The target is a putative bacterial pterin-4-alpha-carbinolamine dehydratase.

Target sequence: MTREEFEPMLKELKGWEIKNDERLLKSYKFNDFKSSLKLANEIGELAERENHHPDLLVRWGELGIELWTHAVGGLTESDFILAAKIDKIKE

Starting binder sequence: MSREEFFELIEEAYEEAKEEAESPSEAVFLFLAYFGVEVLGAFYLRGNMVELEYEGKSVEVDYDRSKLSPEELKEKLAEGFIALYELANS

Structure prediction before any mutation:
Amino acid sequence: MTREEFEPMLKELKGWEIKNDERLLKSYKFNDFKSSLKLANEIGELAERENHHPDLLVRWGELGIELWTHAVGGLTESDFILAAKIDKIKE
Amino acid sequence: MSREEFFELIEEAYEEAKEEAESPSEAVFLFLAYFGVEVLGAFYLRGNMVELEYEGKSVEVDYDRSKLSPEELKEKLAEGFIALYELANS
């Protein structure tokens, strides 16, 4: 995808950024350990339902999310759709 | 930390995960999360792979939940934790 294609979809998201036109990133921070695990587990269940799996970095009180489509080595519409669904978990 | 202490923490993480989980799949995830975060500091979930780091060493664990049963995933995680300790102390 090009910048012209994904910029409108990016506007519909909250707190996501694009790196190298190839990755869609967001980070959540918490004041406790279990909150990051709870969110990671909920995202995992969503990923199974959507058959699209983000890369996750899990630390105490922090969850880093990286979305991309391996088949194309970059971003697709599916990445933005999943990002929007992730936003609704923490809404 | 000693080898015995590290292995005891593996067992403790799994026992705690089993007590809190509502399913075998959740138990495996909590096992990974409790040990990976509390003992190792962090873990990465990259597609069908878990990446673990400890004291400058790393291992990758096959974590394909569509191909492996929860029991198989638990065994692979435990093997990965042990292998990581062995690398860090070899």
């Amino acid at each position: 995808m090009t910048r012209e294609e994904f910029e409108p979809m990016l506007k519909e998201l909250k707190g996501w950024e694009i790196k190298n036109d190839e990755r869609l990133l967001k980070s959540y921070k918490f004041n406790d350990f279990k909150s990051s695990l709870k969110l990671a587990n909920e995202i995992g269940e969503l990923a199974e339902r959507e058959n699209h799996h983000p890369d996750l970095l899990v630390r105490w009180g922090e969850l880093g999310i990286e979305l991309w489509t391996h088949a194309v080595g970059g971003l697709t519409e599916s990445d933005f759709i999943l990002a929007a669904k992730i936003d609704k978990i923490k809404e | 930390m000693s080898r015995e202490e590290f292995f005891e923490l593996i067992e403790e993480a799994y026992e705690e995960a089993k007590e809190e989980a509502e399913s075998p799949s959740e138990a495996v995830f909590l096992f990974l999360a409790y040990f990976g975060v509390e003992v190792l500091g962090a873990f990465y979930l990259r597609g069908n792979m878990v990446e673990l780091e400890y004291e400058g060493k790393s291992v990758e664990v096959d974590y394909d939940r569509s191909k492996l049963s929860p029991e198989e995933l638990k065994e692979k995680l435990a093997e990965g934790f042990i292998a990581l300790y062995e690398l860090a102390n070899s």

All structures and statements about binding here come from computation, not from experiment.

## Candidate 1

With Ala33Asp and Phe43Met in the starting binder, predicted affinity is much lower. In the parent sequence, Ala33 in helix 2 rests against target Leu37, while Phe43 in strand 1 packs on target Val58 and makes a backbone hydrogen bond to it. The candidate cannot be placed reliably on the target. A carboxylate beside a leucine and the loss of an aromatic ring are both plausible causes.

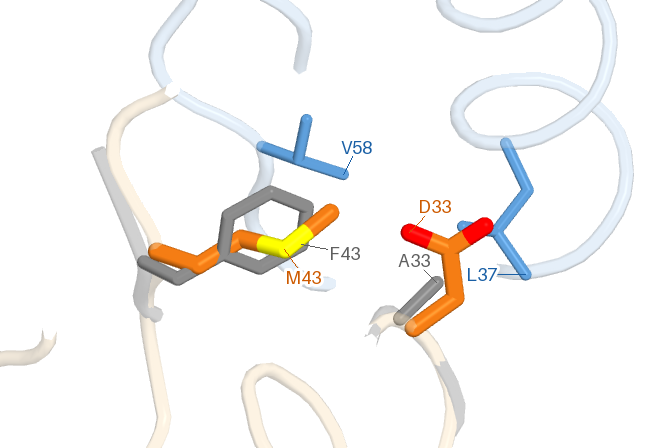
Phe43Met and Ala33Asp near target Leu37 and Val58, with old side chains in gray, new ones in orange and target residues in blue. Each close-up shows one of several predicted models, with close polar atoms joined by dashes; the text follows the consensus of the predictions, so the two can differ.

## Candidate 2

Phe29Ile, Val37Ala, Glu38Tyr and Phe43Trp together lower predicted affinity sharply. In the parent's helix 2, Phe29 lies on target Ala40 and Asn41, Val37 meets target Phe33, Val58, Arg59 and Trp60, and Glu38 touches target Phe33. Shrinking two hydrophobic side chains while enlarging binder positions 38 and 43 may spoil the fit, but no dependable binding mode emerges to show how.

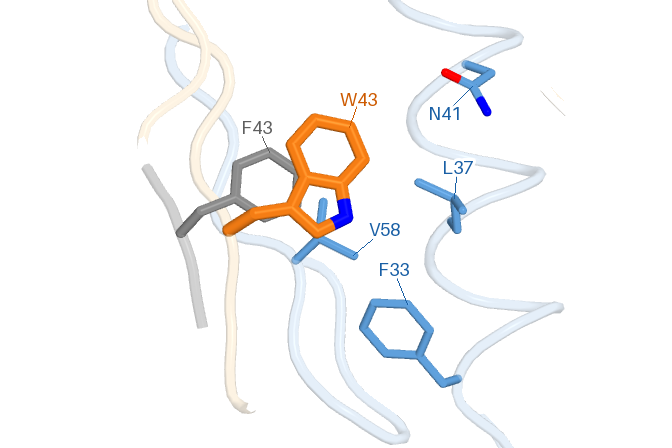
Phe43Trp, with target Phe33, Leu37, Asn41 and Val58.

## Candidate 3

Predicted affinity falls with Val37Leu and Ala42Asn. The longer side chain at binder position 37 reaches target Leu37 but gives up Trp60. In the binder's adjacent loop, position 42 moves from target Arg59 to Leu57, and binder Phe43 also picks up target Leu37. The new contacts evidently do not compensate, perhaps because valine fits its site more closely.

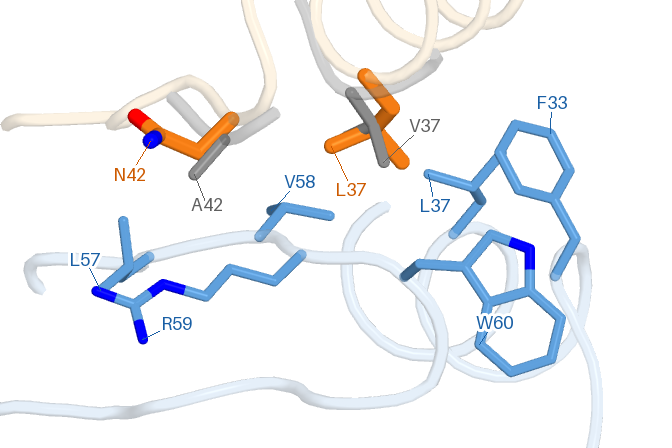
Val37Leu and Ala42Asn among target Phe33, Leu37, Leu57, Val58, Arg59 and Trp60.

## Candidate 4

Glu38Lys with Leu45Ile gives higher predicted affinity. Binder Lys38 packs on target Phe33 as the glutamate did, and in strand 1, Ile45 keeps both the packing and the backbone hydrogen bond with target Leu56. Lysine can sit favorably against an aromatic ring, and isoleucine suits a strand, but the unchanged contacts single out neither explanation. Both substitutions enter the parent sequence.

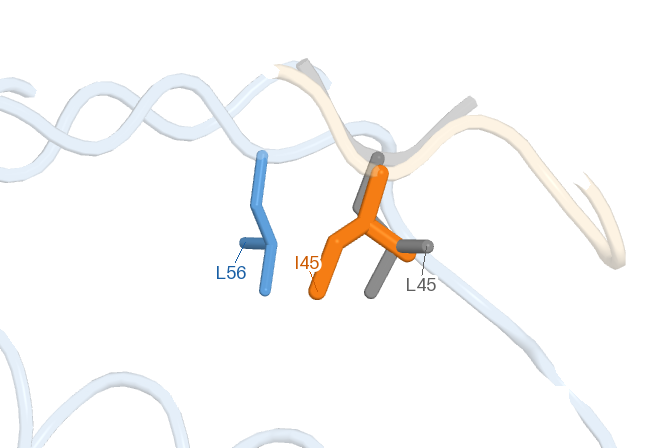
Leu45Ile beside target Leu56.

## Candidate 5

Combining Tyr34Lys and Lys38Arg lowers predicted affinity. Binder Tyr34, in helix 2, covers target Phe33 and Leu37, whereas the lysine only grazes them. The salt bridge from binder Glu20 in helix 1 to target Lys34 disappears too. Since Arg38 still packs on target Phe33, the missing ring is the likelier cause, and the parent sequence keeps both its residues.

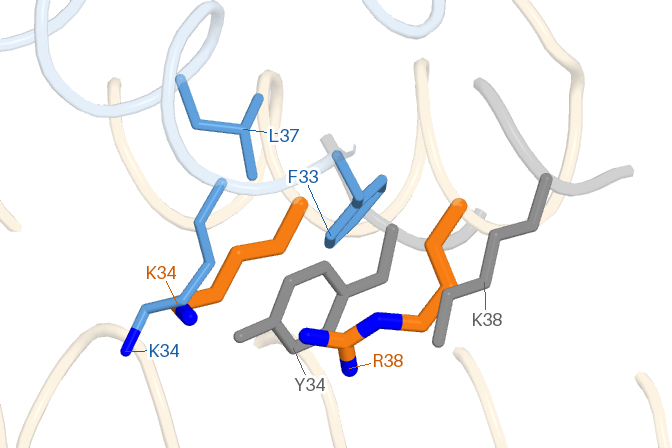
Tyr34Lys and Lys38Arg, with target Phe33, Lys34 and Leu37.

## Candidate 6

Phe29Tyr, Tyr44Leu, Ile45Leu and Glu55Arg raise predicted affinity. Binder Tyr29 adds a hydrogen bond to the backbone of target Leu37, still packing on Leu37 and Asn41 but leaving Ala40. In strand 1, Leu44 spreads over target Asp55, Leu56 and Leu57, where tyrosine touched only Leu57. The restored Leu45 holds target Leu56 as before, and binder loop position 55 makes no lasting contact in either form.

The new hydrogen bond and broader strand packing may outweigh the loss of the salt bridge between binder Arg65 and target Glu48. All four substitutions are carried forward.

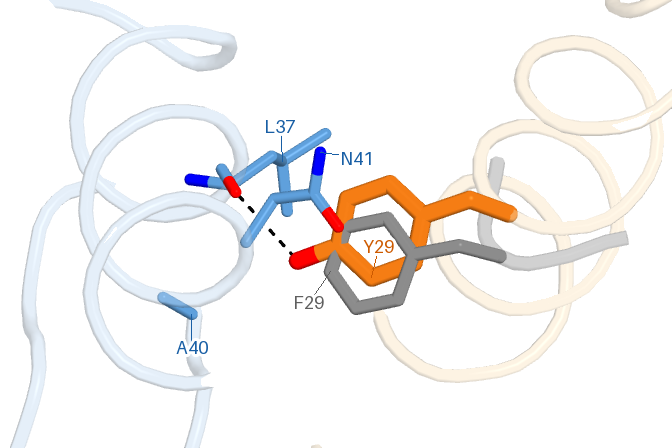
Phe29Tyr against target Leu37, Ala40 and Asn41.

## Candidate 7

Predicted affinity is higher with Leu9Glu, Tyr29Phe and Tyr34Trp. Binder Trp34 extends its larger ring from target Phe33 onto Lys34. Phe29 returns to target Ala40 and Asn41, so the tyrosine's hydrogen bond appears dispensable, and position 9 in helix 1 stays off the interface.

Elsewhere, binder Val37 gains target Leu37 and binder Arg65 recovers its packing and salt bridge with target Glu48, while Leu44 withdraws from target Asp55 and Leu56. The tryptophan is an attractive explanation, though it is not tested alone. This candidate becomes the parent sequence.

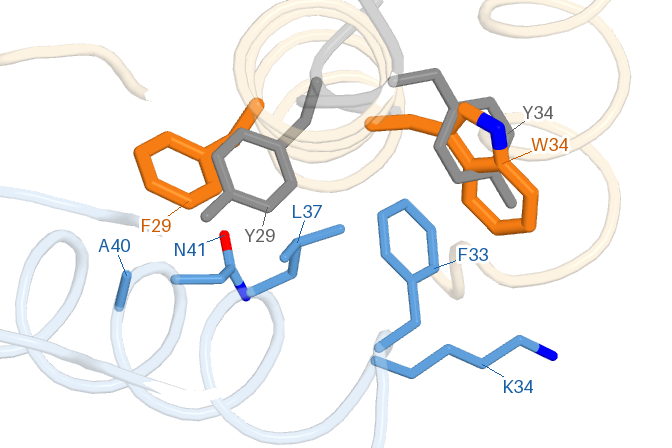
Tyr29Phe and Tyr34Trp, with target Phe33, Lys34, Leu37, Ala40 and Asn41.

## Candidate 8

Trp34Tyr, Lys38Glu, Gly47Ser and Arg65Phe bring a steep drop in predicted affinity. Binder Tyr34 keeps target Phe33 and trades Lys34 for Leu37, which binder Val37 no longer touches. Glu38 stays on target Phe33. In the binder's loops, Ser47 reaches target His53 where glycine merely brushed Asp55, and Phe65, with no charge to offer target Glu48, drifts out of contact. The lost ion pair is one of several possible causes.

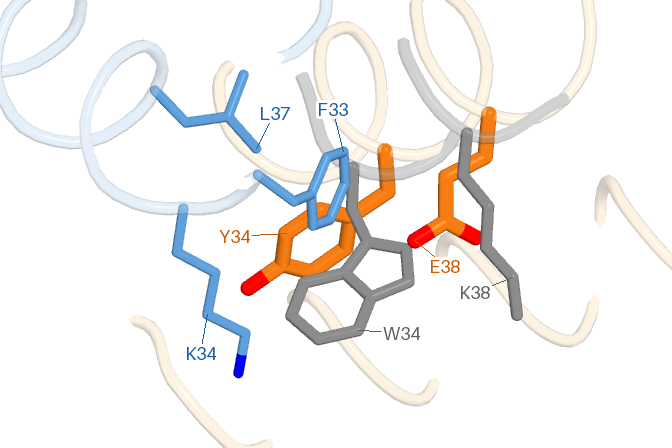
Trp34Tyr and Lys38Glu near target Phe33, Lys34 and Leu37.

## Candidate 9

For Lys38Glu and Leu44Tyr, predicted affinity is far below the parent's. The two binder positions keep their partners, target Phe33 and Leu57 respectively, but their neighbors shift. Binder Trp34 comes off target Phe33 and Lys34, and Val37 comes off target Leu37. Binder Phe29 gains target Leu37 and Arg65 gains target Gly44, apparently a poor exchange for the packing lost along helix 2.

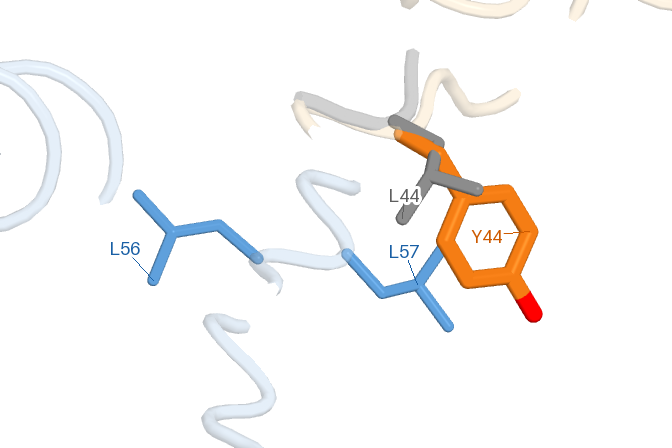
Leu44Tyr beside target Leu56 and Leu57.

## Candidate 10

Val37Leu, Ala42Lys and Arg46Thr leave predicted affinity much lower. Leucine at binder position 37 again loses target Trp60. Binder Lys42 packs on target Arg59, putting two positive charges together where alanine made only glancing contact. In strand 1, Thr46 hydrogen bonds to target Asp55, on which the arginine had packed. Repulsion and poorer packing probably outweigh that bond.

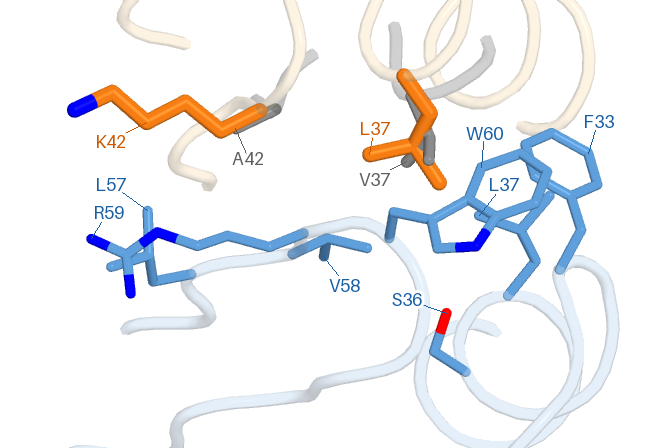
Val37Leu and Ala42Lys, with target Phe33, Leu37, Leu57, Val58, Arg59 and Trp60.

## Candidate 11

The pair Trp34Tyr and Lys38Glu reduces predicted affinity greatly. Both binder residues still touch target Phe33, but the smaller ring no longer reaches target Lys34. Binder Val37 loses target Leu37, and Arg65 parts from target Glu48.

Candidate 8's loop substitutions are therefore not needed for a large predicted loss. Lys38Glu is common to candidates 8, 9 and 11, which suggests that lysine matters here, although it never changes alone.

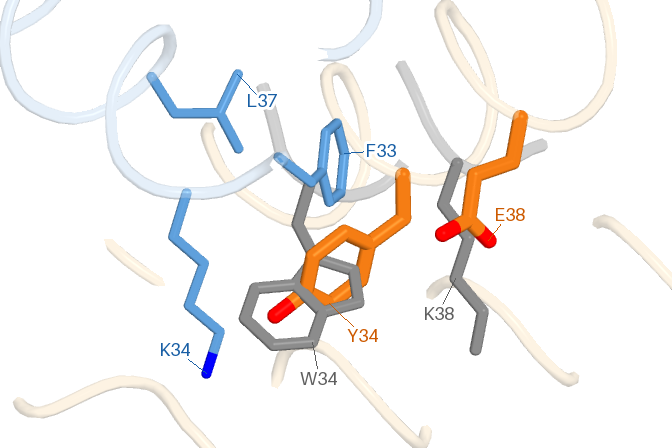
Trp34Tyr and Lys38Glu, shown with target Phe33, Lys34 and Leu37.

## Candidate 12

With Val37Met and Arg65His, predicted affinity is considerably lower. Binder Met37 retains all of valine's partners, including target Trp60, whereas the shorter, mostly neutral His65 scarcely reaches target Glu48. Binder Glu26 in helix 2 gains a hydrogen bond to target Asn41. The missing salt bridge is the clearest loss, though methionine's flexibility could also carry a cost.

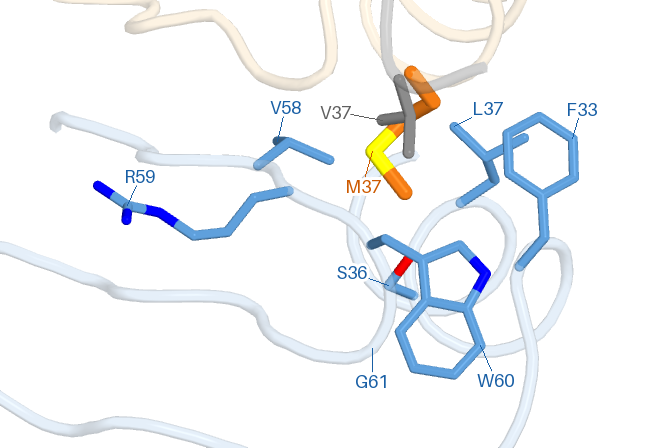
Val37Met among target Phe33, Leu37, Val58, Arg59 and Trp60.

## Candidate 13

Glu20Arg and Arg65Ile cut predicted affinity substantially. Binder Glu20 pairs with target Lys34, and arginine replaces that attraction with a nearby like charge. Binder Ile65 still packs on target Glu48 but cannot form a salt bridge. The hydrogen bond from binder Glu26 to target Asn41 appears again, seemingly too little to make up for both ion pairs.

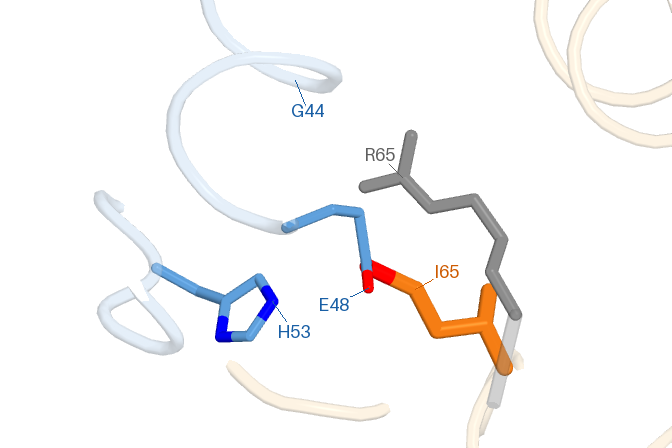
Arg65Ile near target Gly44, Glu48 and His53.

## Candidate 14

Predicted affinity is much lower for Glu26Gln with Phe43Leu. Binder position 26 only skims target Asn41, before and after. Leu43 preserves the backbone hydrogen bond to target Val58 but no longer packs on it. Along the binder's helix 2, Trp34 loses target Lys34, Val37 loses target Leu37 and Lys38 loses target Phe33. The ring at position 43 may help seat the helix as well as the strand.

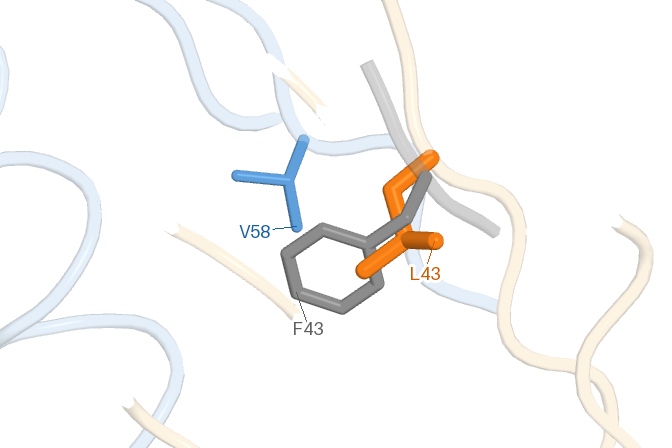
Phe43Leu beside target Val58.

## Candidate 15

Ser25Asn and Gly36Ala yield higher predicted affinity. Both lie in the binder's helix 2, and neither position touches the target consistently before or after, so direct contacts do not explain the gain. Alanine favors a helix more than glycine does and might steady the segment carrying Trp34, Val37 and Lys38. The parent sequence takes on both substitutions.

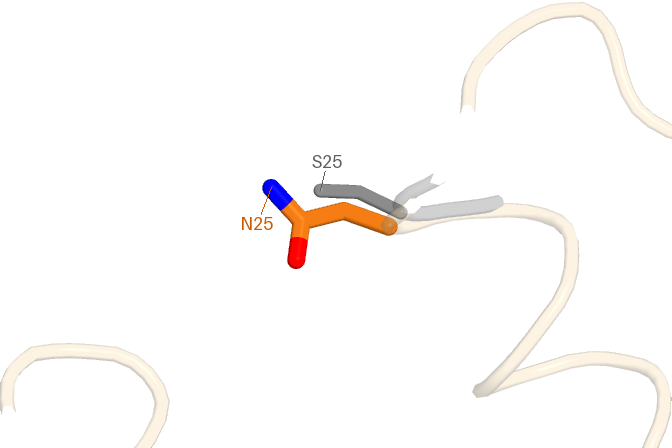
Ser25Asn, with no target residue close enough to be drawn.

## Candidate 16

Glu20Lys, Glu26Asn, Phe43Tyr and Arg65His lower predicted affinity by a wide margin. Binder Glu20, by now bridging target Lys34 and Lys38, gives way to a lysine with no stable contact, and His65 hardly meets target Glu48. Binder Leu30 also loses target Leu37.

Binder Asn26 replaces a like-charge approach to target Glu45 with hydrogen bonds to Asn41 and Glu45, and Tyr43 keeps its contacts with target Val58. The lost salt bridges probably dominate, so these two substitutions cannot be judged individually.

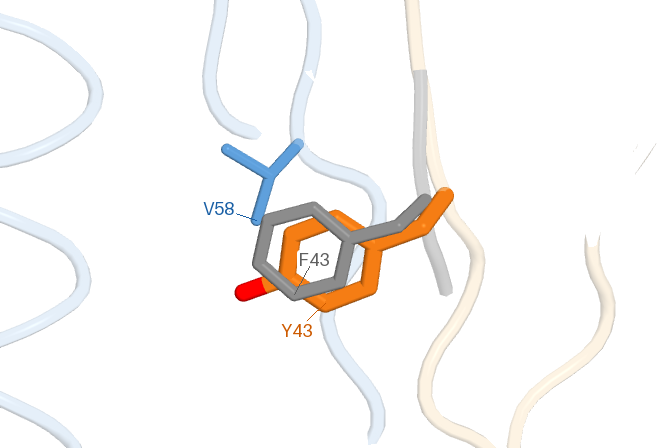
Phe43Tyr beside target Val58.

## The resulting design

Candidate 15 is the best overall, with a confidently modelled interface and much higher predicted affinity than the start. It carries Leu9Glu, Ser25Asn, Tyr34Trp, Gly36Ala, Glu38Lys, Tyr44Leu and Glu55Arg.

Final binder sequence: MSREEFFEEIEEAYEEAKEEAESPNEAVFLFLAWFAVKVLGAFLLRGNMVELEYRGKSVEVDYDRSKLSPEELKEKLAEGFIALYELANS

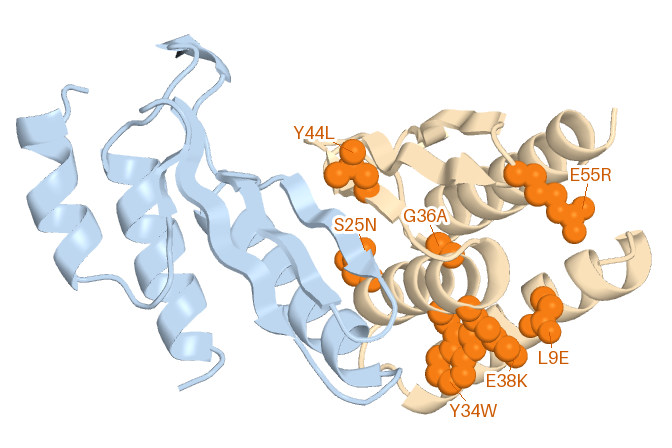
The whole final complex, with the target in pale blue, the binder in pale orange and side chains that differ from the start as orange spheres.

## What the target wants

The predictions favor a binder helix covering the hydrophobic surface around target Phe33 and Leu37. On the binder, that means a large aromatic at 34, preferably tryptophan, a compact valine at 37, lysine at 38, and small Ala33 and nonpolar Leu30 against target Leu37. An aromatic at 29 covers target Asn41, and alanine at 36 may support the helix.

Alongside, they favor a strand whose backbone pairs with target Val58 and Leu56 through binder Phe43 and a leucine or isoleucine at 45, with Leu44 on target Leu57 and Arg46 on target Asp55. Complementary charges complete the interface: binder Glu20 for target Lys34 and Lys38, and binder Arg65 for target Glu48.

The predictions argue against positive charge at binder positions 20 or 42, negative charge at 33 or 38, lysine at 34, and replacing Val37, Phe43 or Arg65. Every candidate changes several residues at once, so these preferences are inferences, firmest where a pattern recurs.